# Nanobody design against a tail fiber assembly protein

Target sequence: MQLSFFNFTEYNPQRTAETLPLIKQGVVFIKDNNGNDWRKLAKELAKNKELVHYIVVDKYNAVAAYANDPTLLFPVNCDLYIVESVPVDKFADCYYEWSYVNGKFVKHSELQKVIAEERLQEEQAWVEGQLDTEEDEERIIALHKFRADLLLLVMSDAPHIDWPVRP

Starting nanobody, numbered sequentially rather than by an antibody scheme: QVQLVETGGGLVQAGGSLRLSCAASGNIFSIIYMGWFRQAPGKQRELVAAISNAMFTKYADSVKGRFTISRDNTKGSVYLQMNSLKPEDTAVYYCAAEPGFFISLQFAYWGRGTQVTVSS

Predicted structure:
Amino acid sequence: MQLSFFNFTEYNPQRTAETLPLIKQGVVFIKDNNGNDWRKLAKELAKNKELVHYIVVDKYNAVAAYANDPTLLFPVNCDLYIVESVPVDKFADCYYEWSYVNGKFVKHSELQKVIAEERLQEEQAWVEGQLDTEEDEERIIALHKFRADLLLLVMSDAPHIDWPVRP
Amino acid sequence: QVQLVETGGGLVQAGGSLRLSCAASGNIFSIIYMGWFRQAPGKQRELVAAISNAMFTKYADSVKGRFTISRDNTKGSVYLQMNSLKPEDTAVYYCAAEPGFFISLQFAYWGRGTQVTVSS
Repeated sequence: MQLSFFNFTEYNPQRTAETLPLIKQGVVFIKDNNGNDWRKLAKELAKNKELVHYIVVDKYNAVAAYANDPTLLFPVNCDLYIVESVPVDKFADCYYEWSYVNGKFVKHSELQKVIAEERLQEEQAWVEGQLDTEEDEERIIALHKFRADLLLLVMSDAPHIDWPVRP
Repeated sequence: QVQLVETGGGLVQAGGSLRLSCAASGNIFSIIYMGWFRQAPGKQRELVAAISNAMFTKYADSVKGRFTISRDNTKGSVYLQMNSLKPEDTAVYYCAAEPGFFISLQFAYWGRGTQVTVSS
């Protein structure tokens, strides 16, 4: 049996005798797309004493965190998966080495480099299209700077690339 | 970058109490776990207690019921209330913090430690 919890985002909880002390202490409340609160969900999941693999997957499909005890995780802006197995021993030591795509683990560096290269091609095509039709001199200067900044990017740094902002 | 500064250590008689404080500075909102470790002379460093930014707690068996960890995320601080102290609690106590999403219980940041001495 496999469980998935998608897109944990911050929210403001109802103020009750239970939540007020936590709010005062600065606890950040997150819930998934179905409204499952993380604090409550993690406690329920932790009742399972069998060996369970929990992975946190970010928006780039990278495995950002892993634990057998879900209370060790905080999946903000990420998805949480319960998986039957992990690809290697000592998976907890594999910080950002793997991606999780369509139920399968793929080496992160290879996948993220390909994704970054595809994005670079998209940004280059976009800026060339803008320059073909743009008439405003200030925006033309900004577009040339944007294009030049794209040439300075190092794709092997993926996914930690400082993408320039489209003018 | 996170810096941690412990306070509250000292000498106390067995059965007494101490409260340790640790103040984090820098990127404090990225910290998922904060905790206390201790190391007695000639012993390995051991986890005493840890607390997440969602207030989940873990305690070493040797301190359950006697020690209480607490945390204030708005101040970036963690506290350890130590009651019913025993001579075997004598150690240097270290504050530790783990930022980001990667959690292996390998804490990335450490304080310099504060000495706790419990006399019989």

All structures and binding effects described here are computed predictions, not laboratory measurements.

## 1. S52L

Q: Is S52L predicted to bind more strongly than the starting design, the first reference?

A: No, predicted binding weakens, so the reference stays. The binder's Ser52, in CDR2, only grazes target Thr71, and with leucine the complex cannot be placed reliably. The larger side chain may simply not fit.

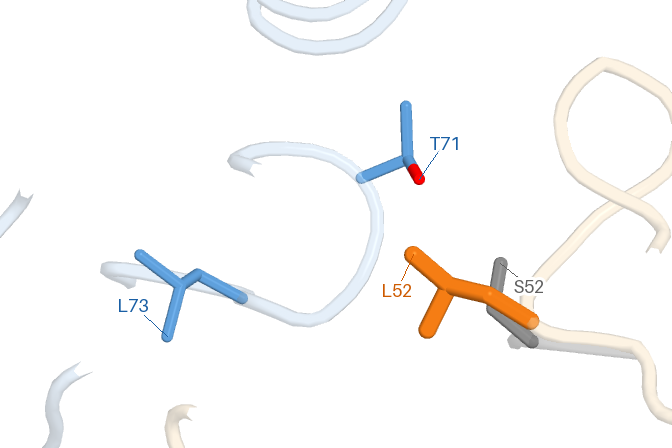
S52L near target Thr71 and Leu73, with the variant laid onto the earlier pose (old side chain gray, new orange, target blue). Here and below, any dashes link polar atoms that lie close in one sampled model; the discussion ignores those that don't recur across predictions.

## 2. S52D

Q: Is S52D bad news for predicted binding?

A: Yes, it is bad news, and the swap is dropped. Aspartate in place of the light touch on target Thr71 also leaves the pose uncertain. Both replacements outsize serine, suggesting limited room, and burying a charge could add to the cost.

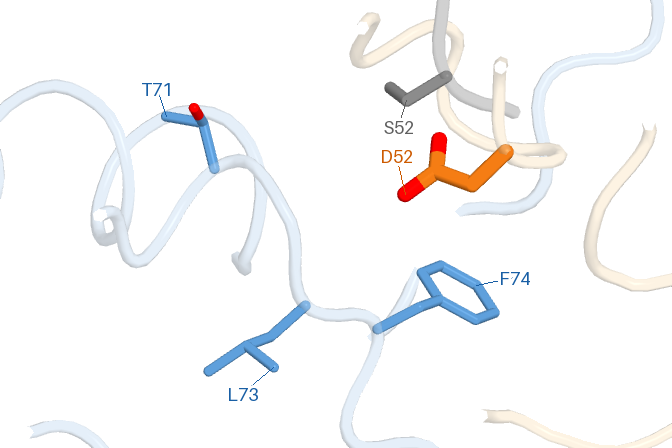
S52D near target Thr71, Leu73 and Phe74.

## 3. K58L

Q: Is the K58L variant likely to gain or lose affinity?

A: It is likely to lose affinity and is set aside. Lys58 in CDR2 forms a salt bridge with target Asp69 and rests against Leu72. Leucine yields no dependable pose, perhaps because it offers this partly polar site neither charge nor hydrogen bonding.

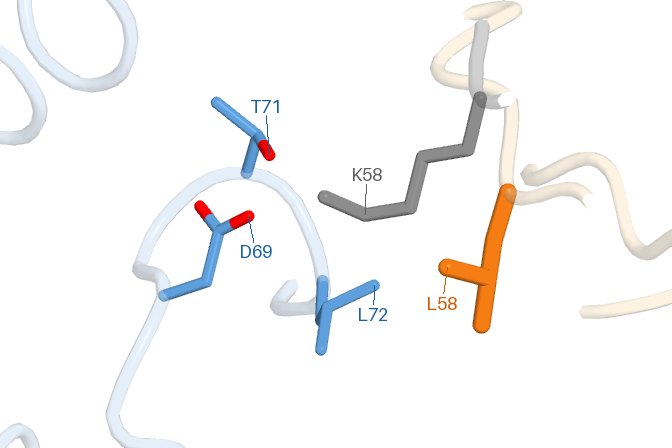
K58L near target Asp69, Thr71 and Leu72.

## 4. Y33H/N53G

Q: Is Y33H/N53G predicted to be a better, worse or equivalent binder?

A: A worse binder in the prediction, so neither swap is kept. Tyr33 in CDR1 hydrogen-bonds to the target's Thr71 backbone and touches Leu72, while Asn53 in CDR2 lies against target Phe74. The variant has no reliable pose. Both swaps shrink side chains covering hydrophobic residues, but their effects cannot be separated.

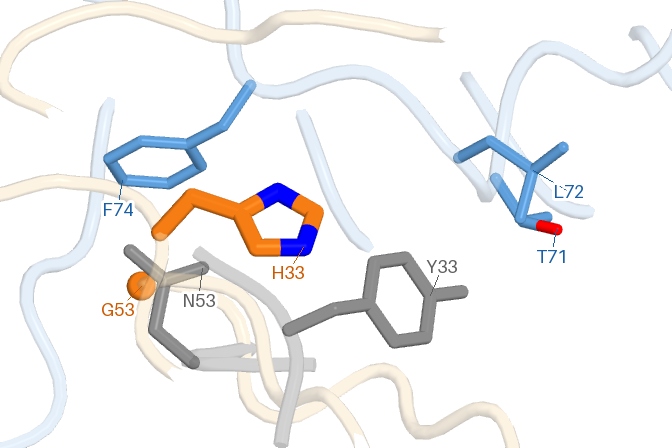
Y33H/N53G near target Thr71, Leu72 and Phe74.

## 5. K58H/F101L/L105R

Q: In which direction does K58H/F101L/L105R shift predicted affinity?

A: Upward; affinity likely rises, and this variant becomes the reference. His58 gives up the salt bridge to target Asp69 but hydrogen-bonds to the Thr71 backbone and nestles against Thr71 and Leu72. In CDR3, Leu101 trades phenylalanine's contacts with target Ala64 and Val76 for a backbone-to-backbone hydrogen bond with Phe74, while Arg105 loses leucine's hold on Leu72.

The binder's Tyr33 also gains hydrogen bonds to the target backbone at Leu72 and Phe74, and Asn53 pairs its backbone with target Val28. These bonds may outweigh the losses, though no single swap can be credited.

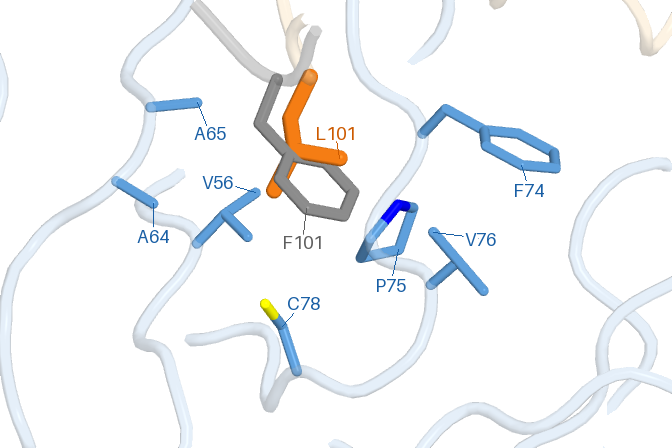
F101L near target Ala64, Phe74 and Val76.

## 6. M55G

Q: Does M55G bring about stronger predicted binding than the reference?

A: Yes, far stronger binding is predicted, and the swap is carried forward. Met55 in CDR2 leans on target Val27, whereas Gly55 merely brushes Arg39. Contacts alone do not explain the gain. Glycine may relieve crowding or allow a backbone turn that methionine disfavors.

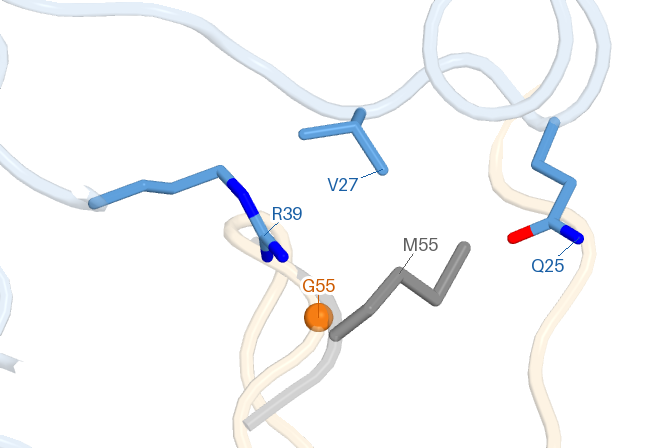
M55G near target Gln25, Val27 and Arg39.

## 7. F102I

Q: Is F102I bad news for the modelled binding?

A: Yes, it is bad news, so the reference stands. Phe102 in CDR3 contacts target Ala65, Ala92 and Tyr95. Isoleucine keeps Ala65 but exchanges the others for Ala67, Leu72 and Leu73. Losing Tyr95 may matter, since the new hydrophobic contacts apparently do not compensate.

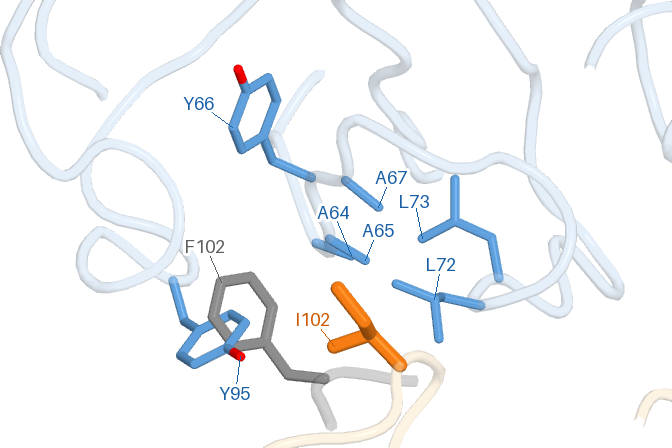
F102I near target Ala65, Ala67, Leu72, Leu73 and Tyr95.

## 8. Y33F/P99T/F102V

Q: Is the Y33F/P99T/F102V variant likely to gain or lose affinity?

A: It is likely to gain affinity and becomes the reference. Without tyrosine's hydroxyl, Phe33 drops its hydrogen bonds and settles against target Leu72 and Leu73. Val102 gives up target Ala92 but reaches Leu72 and Leu73 while retaining Ala65 and Tyr95. Position 99 in CDR3 has no lasting contact as either proline or threonine.

The binder's Leu101 now also rests on target Phe74, and Ile103 pairs its backbone with Leu72. The combination plausibly seats CDR3 more snugly on this hydrophobic patch.

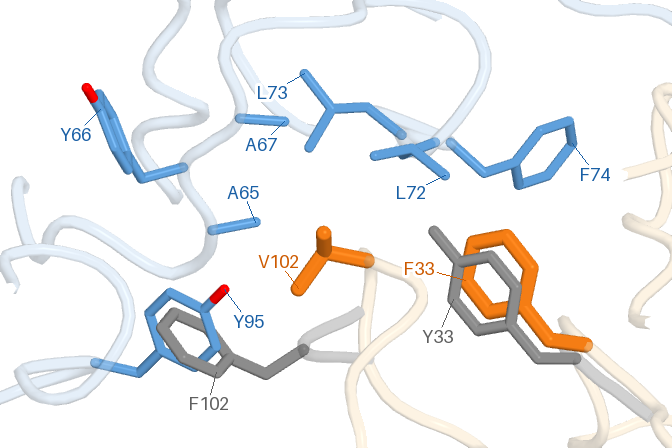
Y33F and F102V near target Ala65, Leu72, Leu73, Phe74 and Tyr95.

## 9. V102L/I103Q

Q: Is V102L/I103Q expected to be a better, worse or equivalent binder?

A: About equivalent in the prediction, so the reference stays. Leu102 keeps target Leu72 and Leu73 but loses Ala65 and Tyr95. Gln103 preserves isoleucine's contact and backbone bond with Leu72, which suggests tolerance there, as a backbone bond needs no particular side chain. The binder's His58 shifts its hydrogen bond from the backbone of target Thr71 to the side chain, and Leu101 loses its packing with Phe74.

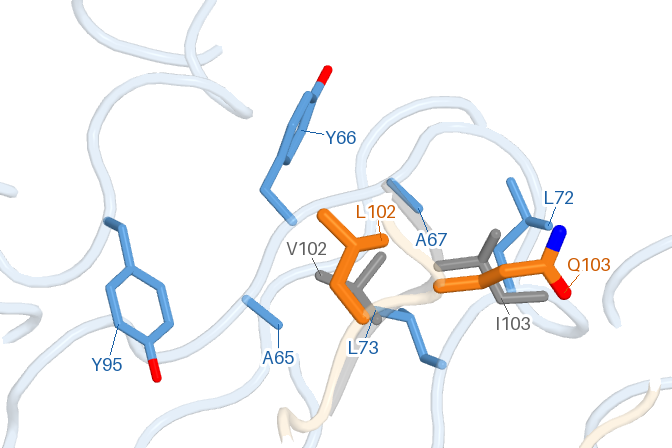
V102L/I103Q near target Ala65, Leu72, Leu73 and Tyr95.

## 10. N53L/I103L

Q: Which way does N53L/I103L move predicted affinity?

A: Upward; affinity likely rises, and both swaps are kept. Leu53, like asparagine, pairs its backbone with target Val28 and lies against Val28 and Phe74. Leu103 retains isoleucine's interactions with target Leu72, although the binder's Leu101 loses its packing with Phe74. No new contact explains the gain. Leucine may suit the nonpolar neighbors of position 53 better, but that swap is not isolated.

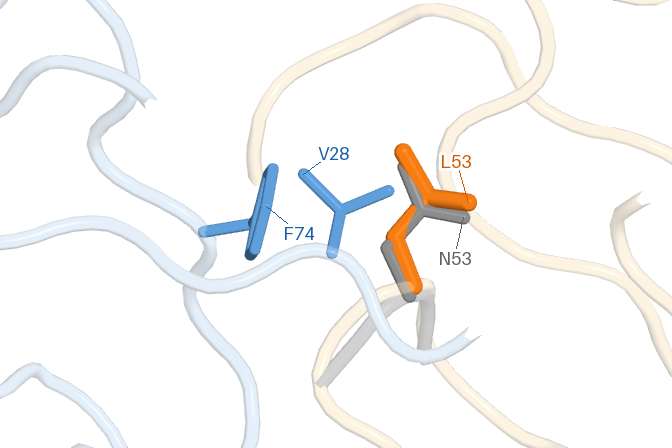
N53L near target Val28 and Phe74.

## 11. A54V/L101N/L103I

Q: Is A54V/L101N/L103I predicted to bind more strongly than the reference?

A: No, predicted binding weakens sharply, and the variant is discarded. In CDR2, Val54 touches target Arg39 and Phe74 but lacks the hydrogen bond from alanine's backbone to Arg39. Asn101 keeps the backbone pairing with target Phe74, adds a side-chain bond to that backbone and meets Val56. Ile103 holds target Leu72 as before, and the binder's Phe33 gains contact with Phe74.

The lost Arg39 bond or a polar amide in hydrophobic surroundings could be responsible. Added contacts evidently do not guarantee a better prediction.

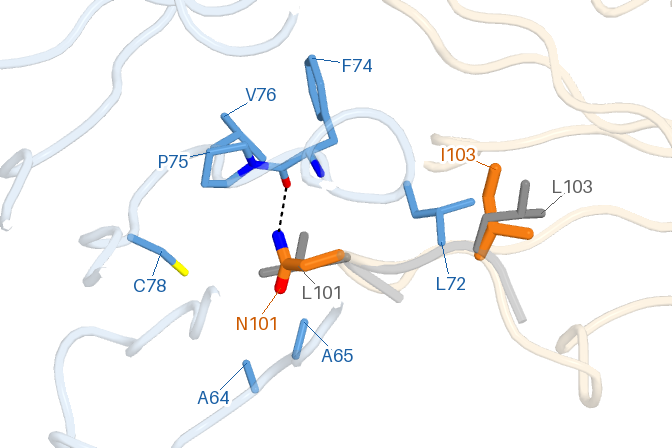
L101N and L103I near target Leu72, Phe74 and Val76.

## 12. L53R

Q: Is L53R bad news for predicted binding?

A: Yes, very bad news, and Leu53 stays. Arginine keeps the backbone bond to target Val28 and the contacts with Val28 and Phe74, but the binder's framework Asn73 loses its hydrogen bond to the target's Gly26 backbone. A long, charged side chain probably sits poorly between these nonpolar residues and may disturb the nearby interface.

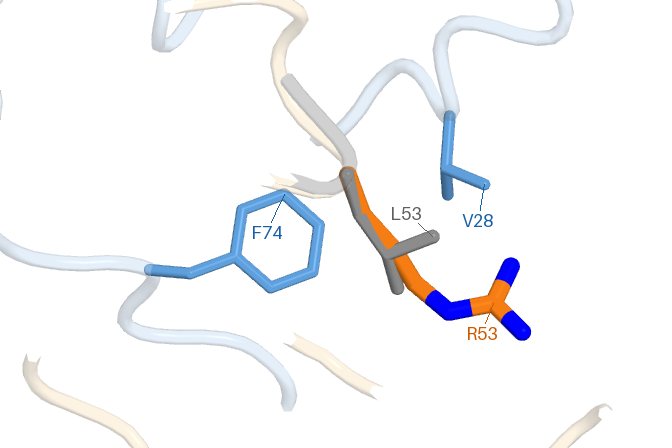
L53R near target Val28 and Phe74.

## 13. H58E/L101F/S104D

Q: Is the H58E/L101F/S104D variant likely to gain or lose affinity?

A: It is likely to lose a great deal and is not kept. Glu58 abandons histidine's interactions with target Thr71 and Leu72, possibly repelled by Asp69. Phe101 exchanges the backbone bond with target Phe74 for contacts with Ala64, Ala65 and Tyr95. Position 104 in CDR3 makes no stable contact before or after.

The pose shifts, pulling the binder's Val102 away from target Ala65, Leu73 and Tyr95. Several anchors go together, so the blame cannot be assigned to one swap.

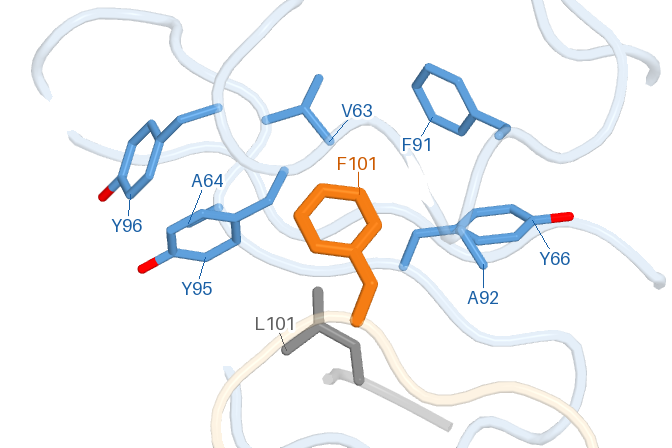
L101F near target Ala64 and Tyr95, with the old binder laid onto the new pose.

## 14. L53M/V102F

Q: Is L53M/V102F a better, worse or equivalent binder in the model?

A: A worse binder, as modelled, so the reference holds. Met53 reproduces leucine's interactions with target Val28 and Phe74. Phe102 keeps target Ala65 and Leu73 but loses Leu72 and Tyr95. The ring may fit less well than valine in this setting, though methionine could also contribute.

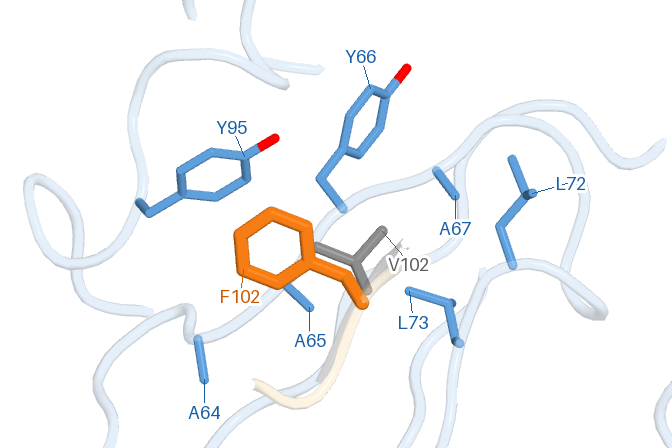
V102F near target Ala65, Leu72, Leu73 and Tyr95.

## 15. S104M

Q: In which direction does S104M shift predicted affinity?

A: Neither; affinity is likely about unchanged, and serine stays. Neither side chain engages the target consistently, so the added hydrophobic surface probably has nothing to cover.

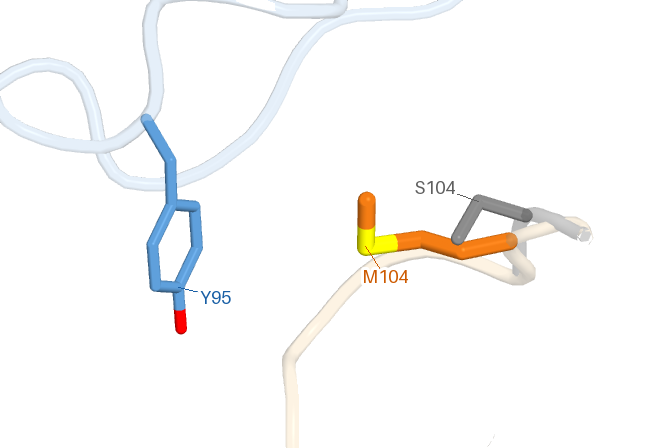
S104M with target Tyr95.

## What the predictions favor

The best design comes from variant 10 and carries Y33F/N53L/M55G/K58H/P99T/F101L/F102V/I103L/L105R. It has a confidently modelled interface and is predicted to bind far better than the start.

Its sequence: QVQLVETGGGLVQAGGSLRLSCAASGNIFSIIFMGWFRQAPGKQRELVAAISLAGFTHYADSVKGRFTISRDNTKGSVYLQMNSLKPEDTAVYYCAAETGLVLSRQFAYWGRGTQVTVSS

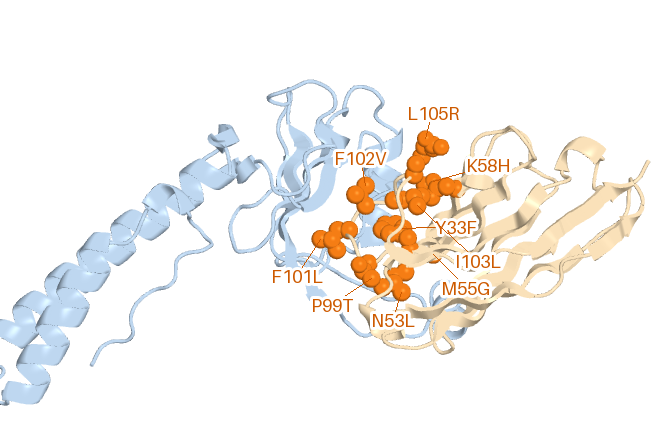
The whole final complex, with the target pale blue, the binder pale orange and side chains that differ from the start as orange spheres.

The predictions favor hydrophobic cover for the target's Thr71 to Phe74 stretch, secured by backbone hydrogen bonds. On the binder, Ile32 and Phe33 cover target Phe74 and Leu72, while Leu101 and Leu103 pair their backbones with those same residues. Compact, nonpolar Val102 spans target Ala65, Leu72, Leu73 and Tyr95. Position 103 appears more tolerant, and 104 contributes little.

In CDR2, the favored residues are a small serine at 52, leucine at 53 against target Val28 and Phe74, alanine at 54 with its backbone bonded to Arg39, and glycine at 55. His58 suits target Thr71 by both packing and hydrogen bonding. Phe56, against target Arg39, Ala42, Lys43 and Thr71, and Asn73, bonded to target Gly26, persist from the start but are never varied.

The predictions disfavor leucine or aspartate at binder position 52, arginine at 53, leucine at 58 and isoleucine at 102. Val54, Glu58, Asn101 and a return to phenylalanine at 101 or 102 also warrant caution, although those swaps fare poorly only in combinations and are never tested alone.